The target is the tRNA threonylcarbamoyladenosine biosynthesis protein TsaE from Chloroflexota.

Target sequence: MSERDASAALWEIHSRSEAETIAFGQRLGALLSAGDLVLLFAPFGAGKTHLTKGIGMAFGVDAADINSPSFVLINEYEADRAHQRIPIYHVDLYRIETPEELATVGLDDVLVGHGLAVIEWAERAAAWLPHEHLAIFMQHTGATERLIRLAPHGARYEGIVAALRAAAALFPNTTSSRPSERGLE

Starting minibinder sequence: MKLTKMEKAKIFFKLEKILKELFEEYLEDVKKSGNEADIDKFLKKIEEKLRKAYKLMGGVPPWQKFISKGIFESQLADAKYMAKELLKQ

Predicted complex (target, then binder):
Amino acid sequence: MSERDASAALWEIHSRSEAETIAFGQRLGALLSAGDLVLLFAPFGAGKTHLTKGIGMAFGVDAADINSPSFVLINEYEADRAHQRIPIYHVDLYRIETPEELATVGLDDVLVGHGLAVIEWAERAAAWLPHEHLAIFMQHTGATERLIRLAPHGARYEGIVAALRAAAALFPNTTSSRPSERGLE
Amino acid sequence: MKLTKMEKAKIFFKLEKILKELFEEYLEDVKKSGNEADIDKFLKKIEEKLRKAYKLMGGVPPWQKFISKGIFESQLADAKYMAKELLKQ
């Protein structure tokens, strides 16, 4: 199967607030399952943890329990969906500065743990990560405004993004309330 | 040529370090000048350094190259935003 143009047309979403970022995370989380892999690429303060809070809330995890795992590298949350216990692995690779340090993190255990994995600073683990995943790029566009770009890799994640796009067309509260600024060209 | 996980990881960490150093240099130039730096010169510097590092990416799957491009574009947009914030002070 060819490496089809996964990056050729990223789907873009504009978030105007932390609450909108959390709400998007909840919509995304409603479509995720055990075994899914979400990779977050964004600078400090761009909302990675808010997005992760939304995802966890879709699985019934209390948002107050979802915090950046910077010091421990990996937090595990117990979630329940449809009477199935689902571990959520929340990984933050910010403190990993060398490939040798990365080899000690135990990412193979997270990836075979049969849960949902959400990895912040995922660029540091790119060599370890499977081809099929949902990549999410976030960036600042204002004090509380963010651009969120989704790049699905694999048919599973293409279907998730298609479902999100269809829902956004019916309820355009995150993509149509203001014209976006296209200043990156 | 087939790269091990460790060899690929070394390439990605080197690329991130190059980008980090270049974006830090850009923001420092903005701070010193009180003006946005010439972003085209900055992009040219990045392209030159990345071209050398890309010779090492033989054996890296195309999807990992796409991830690097997406990271670069996101970081570039954020650097432009941060430069504007610095100039407000």

Nothing here has been tested at the bench: all structures and all changes in binding are computed predictions.

The first candidate carries E73D in the binder's third helix, where E73 only grazes target Q139 and R149. Its predicted grip on the target neither tightens nor loosens, and the parent sequence stands. The shorter aspartate still brushes R149, so little seems to depend on the extra reach.

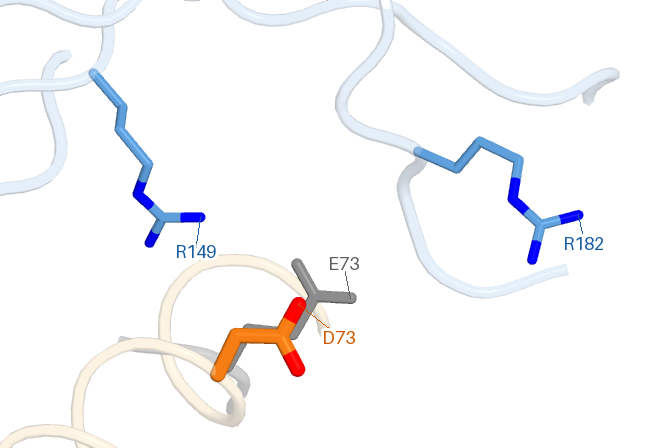
E73D beside target R149 and R182, with the old side chain gray, the new one orange and target residues blue. Here and below, any dashes link polar atoms that lie close in one sampled model; the text counts only contacts that most of the models share.

Next, S74I replaces a third-helix serine that hydrogen bonds to the backbone of target M138. The substitution seems to enhance predicted affinity, and the candidate becomes the parent sequence. Isoleucine packs against target F41, A42, P43 and F137, while binder F66 gains a contact with target L10. Covering this nonpolar patch is probably worth more than the hydrogen bond given up.

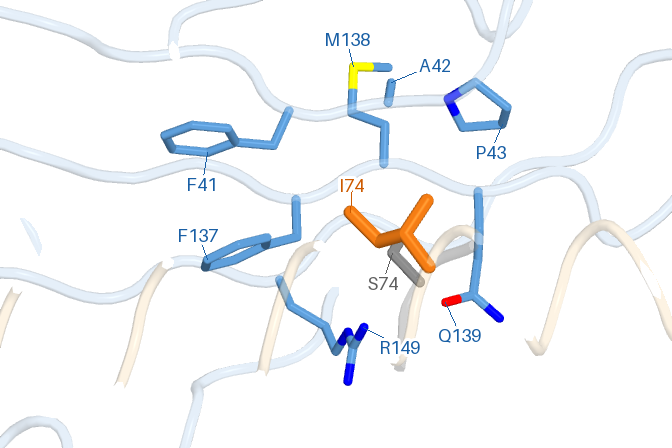
S74I among target F41, A42, P43, F137, M138, Q139 and R149.

F12L and E16M arrive together in the first helix. Binder F12 rests on target A126 and A127, and E16 forms a salt bridge with target R124 despite lying near the like-charged E123. Binding is expected to decrease relative to the parent sequence, which is kept. Leucine makes only glancing contacts, methionine packs on E123 but cannot pair with a charge, and binder Q64 loses its hydrogen bond to the A126 backbone. Either substitution could be responsible.

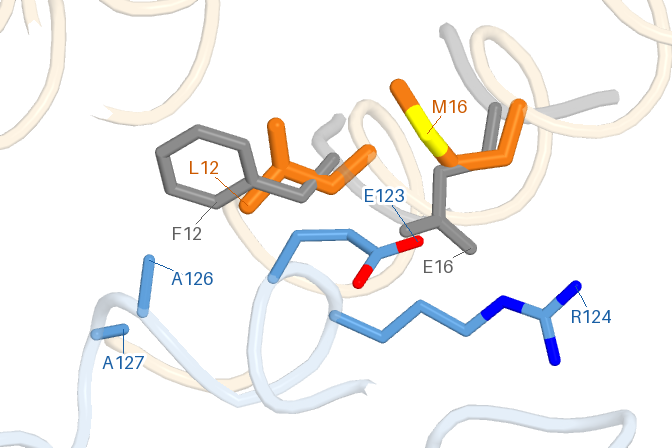
E16M and F12L near target E123, R124, A126 and A127.

I67Q alters a third-helix residue that packs on target F41. The prediction is that it hurts binding badly, and it is dropped. Glutamine finds no stable partner, and binder W63 loses its packing on target L129 and P130. A polar amide is probably a poor cover for the F41 ring, and the disturbance appears to spread to its neighbors.

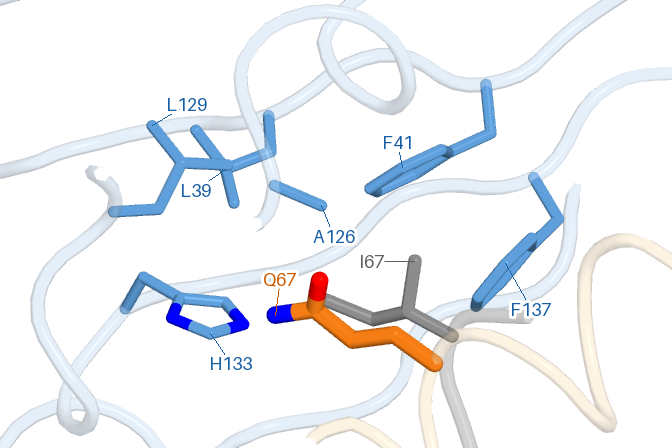
I67Q with target L39, F41, A126, L129, H133 and F137.

The next candidate combines F13L, I71L and Y81S. Binder F13 lies against target I96 through P99, L102 and R124; I71 touches target F41 and E123; and Y81 rests on target H140 and G142. The modelled grip loosens drastically, so the parent sequence remains. The variant cannot be placed on the target with confidence. Removing two aromatic rings is a plausible cause, but the three effects cannot be separated.

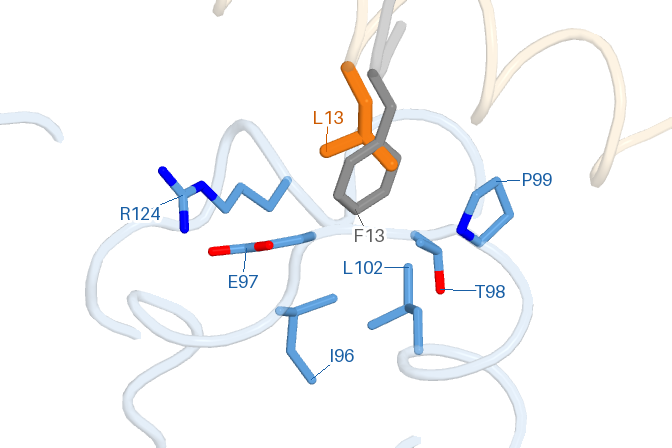
F13L with target I96, E97, T98, P99, L102 and R124.

F12A and E16R change the binder's ring over target A126 and A127 and its acidic partner for target R124. The pair seems to diminish predicted affinity sharply and is discarded. Alanine makes no lasting contact, and arginine sets its positive charge beside R124. Lost packing and an attraction turned to repulsion may both contribute.

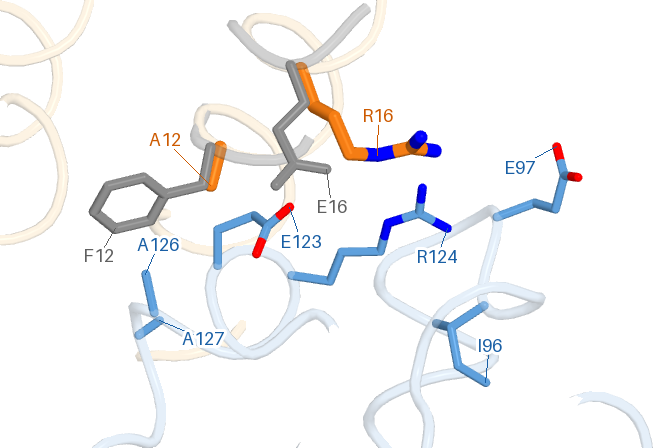
E16R and F12A with target I96, E97, E123, R124, A126 and A127.

M1G, K8I and G70M come next. Binder M1, at the chain's tip, has no steady contact; K8 in the first helix brushes target A127; and G70 in the third barely reaches target F137 and R149. Binding is expected to increase, and all three pass into the parent sequence. G1 stays free, I8 packs on A127, and M70 lies against target L10, F137 and R149. Turning marginal contacts into nonpolar packing likely explains the gain, though no single substitution can claim it.

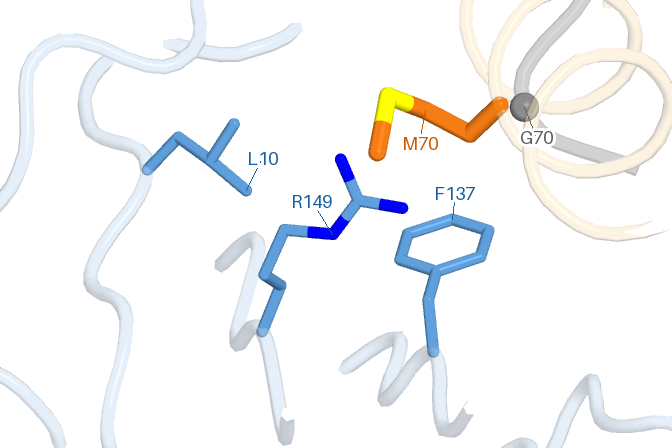
G70M beside target L10, F137 and R149.

W63T, I71R and I74L all fall in the third helix. Binder W63 packs on target P130, H131 and H133, I71 on target F41 and E123, and I74 on target F41, P43 and F137. The combination is predicted to hurt binding severely and is rejected. No reliable binding arrangement emerges. Losing the broad tryptophan ring, placing a charge beside F41 or reshaping position 74 could each be at fault.

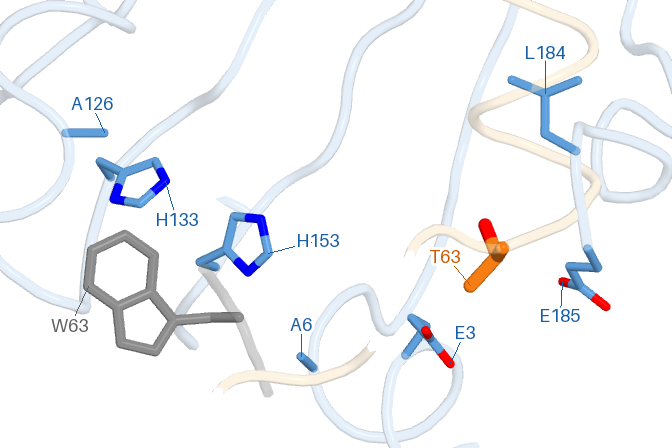
W63T, laid onto the earlier design's pose, with target E3, A6, A126, H133, H153, L184 and E185.

D78F replaces a third-helix aspartate that touches target P43 and hydrogen bonds to target H140. The computed grip is essentially unchanged, as is the parent sequence. Phenylalanine packs on both residues, perhaps repaying the lost hydrogen bond and no more.

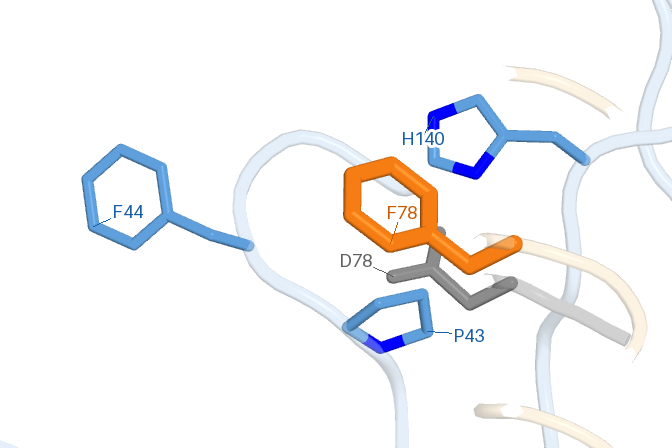
D78F near target P43, F44 and H140.

A9S is paired with I71L. Binder A9 packs on target P99 and W128, and I71 on target F41 and E123. Together they seem to enhance predicted affinity, and both are carried forward. Serine only skims its surroundings, and leucine keeps the same partners as isoleucine, so the contacts do not explain the gain. The result does suggest that I71L was not by itself the trouble when combined with F13L and Y81S.

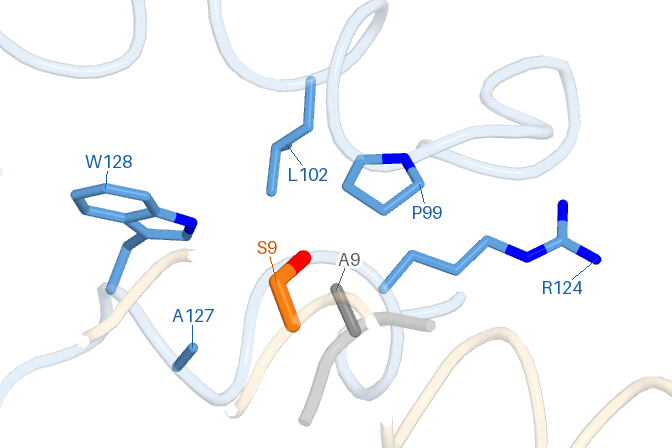
A9S among target P99, L102, R124, A127 and W128.

K69S shortens a third-helix lysine with no steady hold on the target. Binding is expected to stay level with the parent sequence, which is retained. Serine just brushes target L184, consistent with a position at the margin of the interface.

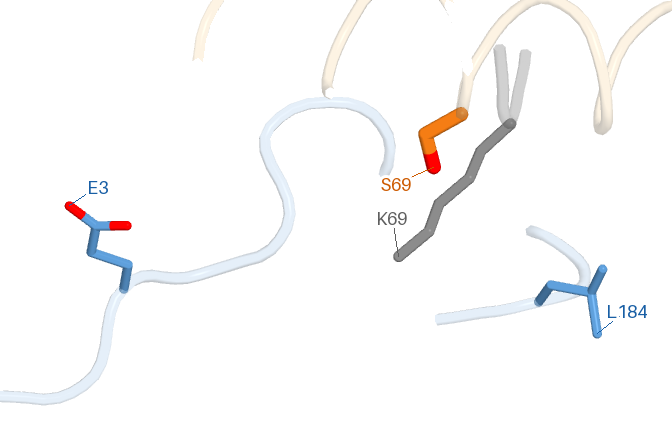
K69S with target E3 and L184.

K5P is then combined with E73D. Binder K5, early in the first helix, packs on target W128, and E73 now forms a salt bridge with target R149. The pair appears to hurt predicted binding and is set aside. Proline packs on target A127 and W128, but D73 loses hold of R149, and binder F12 and I74 slip off target A126 and F41, respectively. Proline may distort the helix, or E73D, harmless earlier, may cost more now that there is a salt bridge to lose.

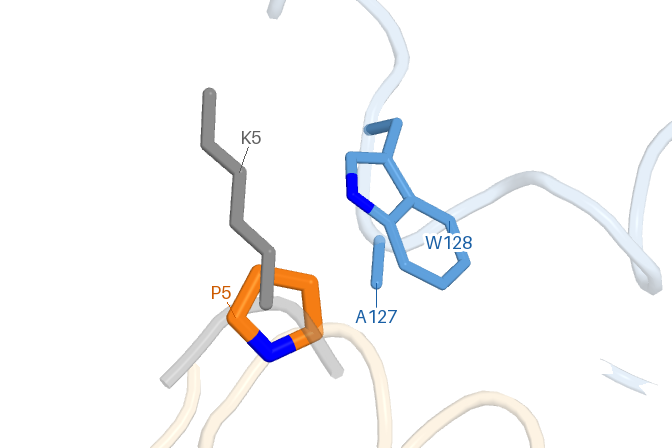
K5P beside target A127 and W128.

Y54L, F66L and A77G follow. Binder Y54, in the second helix, makes no steady target contact; in the third, F66 packs on target F137, A151 and H153, and A77 grazes target Q139. The predicted grip loosens, and none is adopted. L66 keeps only a faint touch on H153, while the other two positions meet the target much as before. The lost ring at 66 is the visible suspect, although effects on the binder's own fold are also possible.

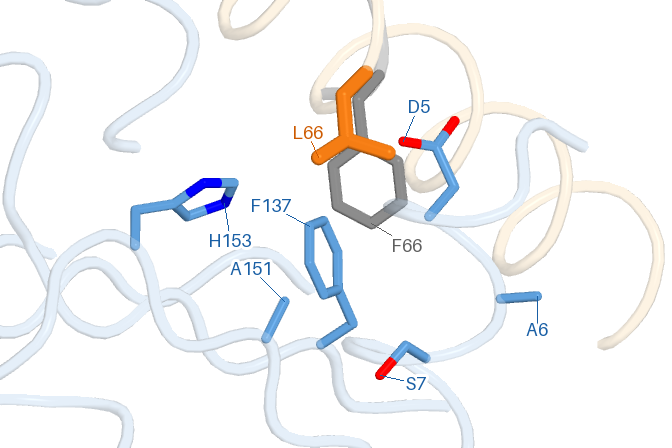
F66L with target D5, A6, S7, F137, A151 and H153.

Another candidate joins K69V, Q75L and A77G in the third helix. Neither K69 nor Q75 steadily engages the target, and A77 only brushes target Q139. The set seems to leave predicted affinity intact and is not taken up. V69 and L75 remain unengaged, and G77 still skims Q139. Nonpolar side chains presumably earn nothing without a surface to cover, and A77G looks less likely to explain the preceding loss.

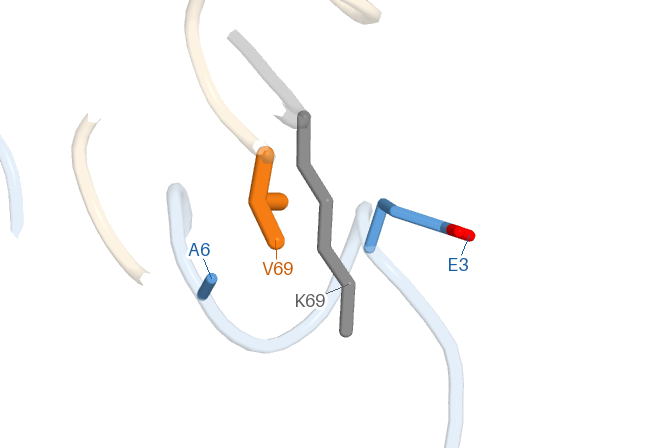
K69V near target E3 and A6.

E16A, on its own, truncates the binder glutamate that pairs with target R124 near E123. Binding is expected to fall far below that of the parent sequence, which stays in place. Alanine has no stable contact and the binder shifts, with K10, F66 and I74 losing their packing on target P99, H153 and F41, respectively. The salt bridge probably helps position the whole binder. The milder loss in the E16M candidate may reflect methionine's ability to keep some contact here.

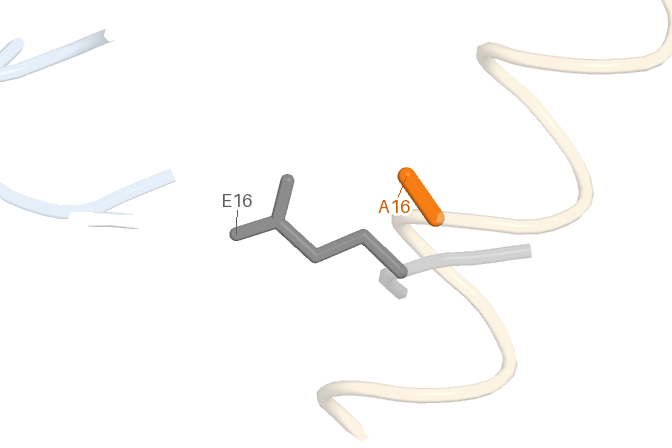
E16A, with the old binder laid onto the new pose and no target residue close enough to be drawn.

M70I, L71V and I74S change a cluster in the third helix. Binder M70 covers target L10 and F137, L71 touches target F41 and E123, and I74 packs on target F41 and A42. The prediction is a severe loss of binding, and the candidate is discarded. I70 retains only F137, V71 only F41, and S74 merely grazes target R149. Shorter side chains seem to leave the patch underfilled, in keeping with the earlier advantage of isoleucine over serine at 74.

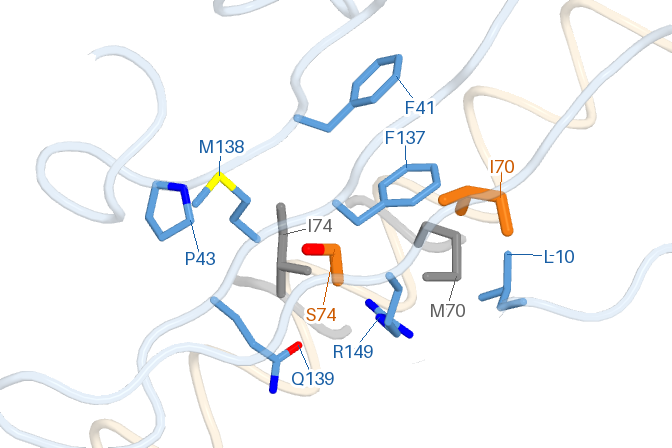
I74S and M70I with target L10, F41, P43, F137, M138, Q139 and R149.

K69R exchanges the binder's unengaged lysine for another basic residue. The modelled grip is neither firmer nor weaker, so the parent sequence holds. Arginine only brushes target E3, apparently too lightly for the opposite charges to matter.

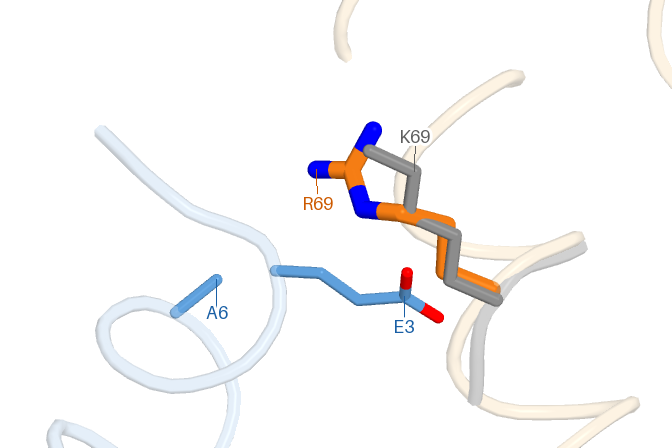
K69R near target E3 and A6.

K10E reverses the charge of a first-helix residue that packs on target P99. It seems to leave predicted affinity intact and is not adopted. Glutamate keeps that contact despite lying near the like-charged target E100, suggesting that the side chain's carbon stem matters more than its tip.

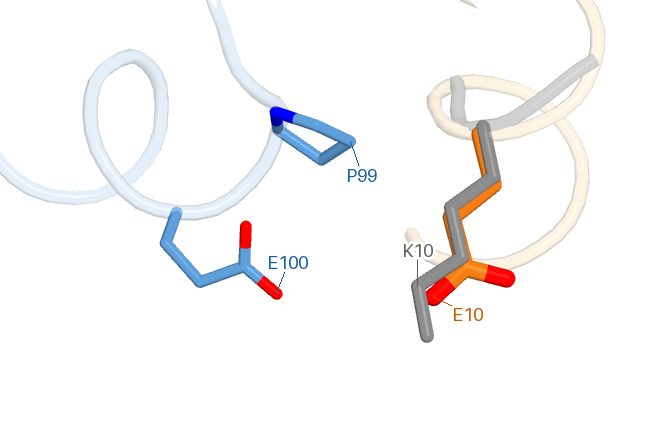
K10E beside target P99 and E100.

The best design overall therefore carries M1G, K8I, A9S, G70M, I71L and S74I. Its interface is modelled with confidence, and it is predicted to bind far better than the starting design.

Final sequence: GKLTKMEISKIFFKLEKILKELFEEYLEDVKKSGNEADIDKFLKKIEEKLRKAYKLMGGVPPWQKFISKMLFEIQLADAKYMAKELLKQ

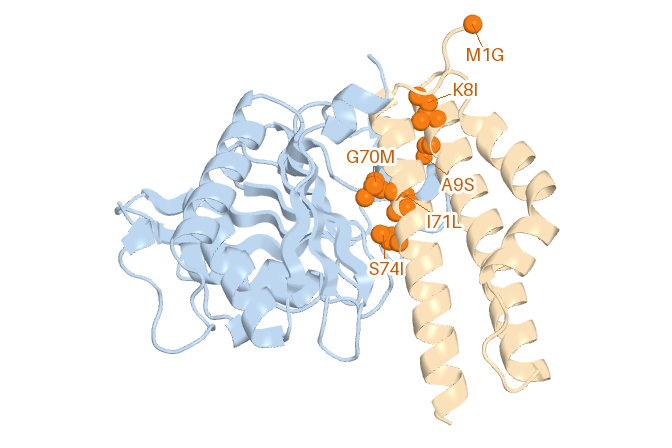
The final complex, with the target pale blue, the binder pale orange and side chains that differ from the start as orange spheres.

Against TsaE, the predictions favor a third helix that covers the nonpolar surface around target F41 and F137, with isoleucine at binder positions 67 and 74, methionine at 70 and leucine at 71. In the first helix they favor glutamate at 16 opposite target R124. The single substitutions at 16, 67 and 74 give the clearest evidence. Grouped substitutions also support I8 against target A127 and the binder's aromatic rings: F12 on target A126, F13 on the stretch around P99, W63 by P130 and H133, F66 by F137 and H153, and Y81 on H140.

Binder positions 10, 69 and 78 tolerate the alternatives tried, with no predicted gain. The predictions disfavor short or polar residues over the F41 patch and removal or reversal of the charge at 16, and, less certainly, smaller replacements for the aromatic residues or a proline at 5 combined with a shortened acid at 73.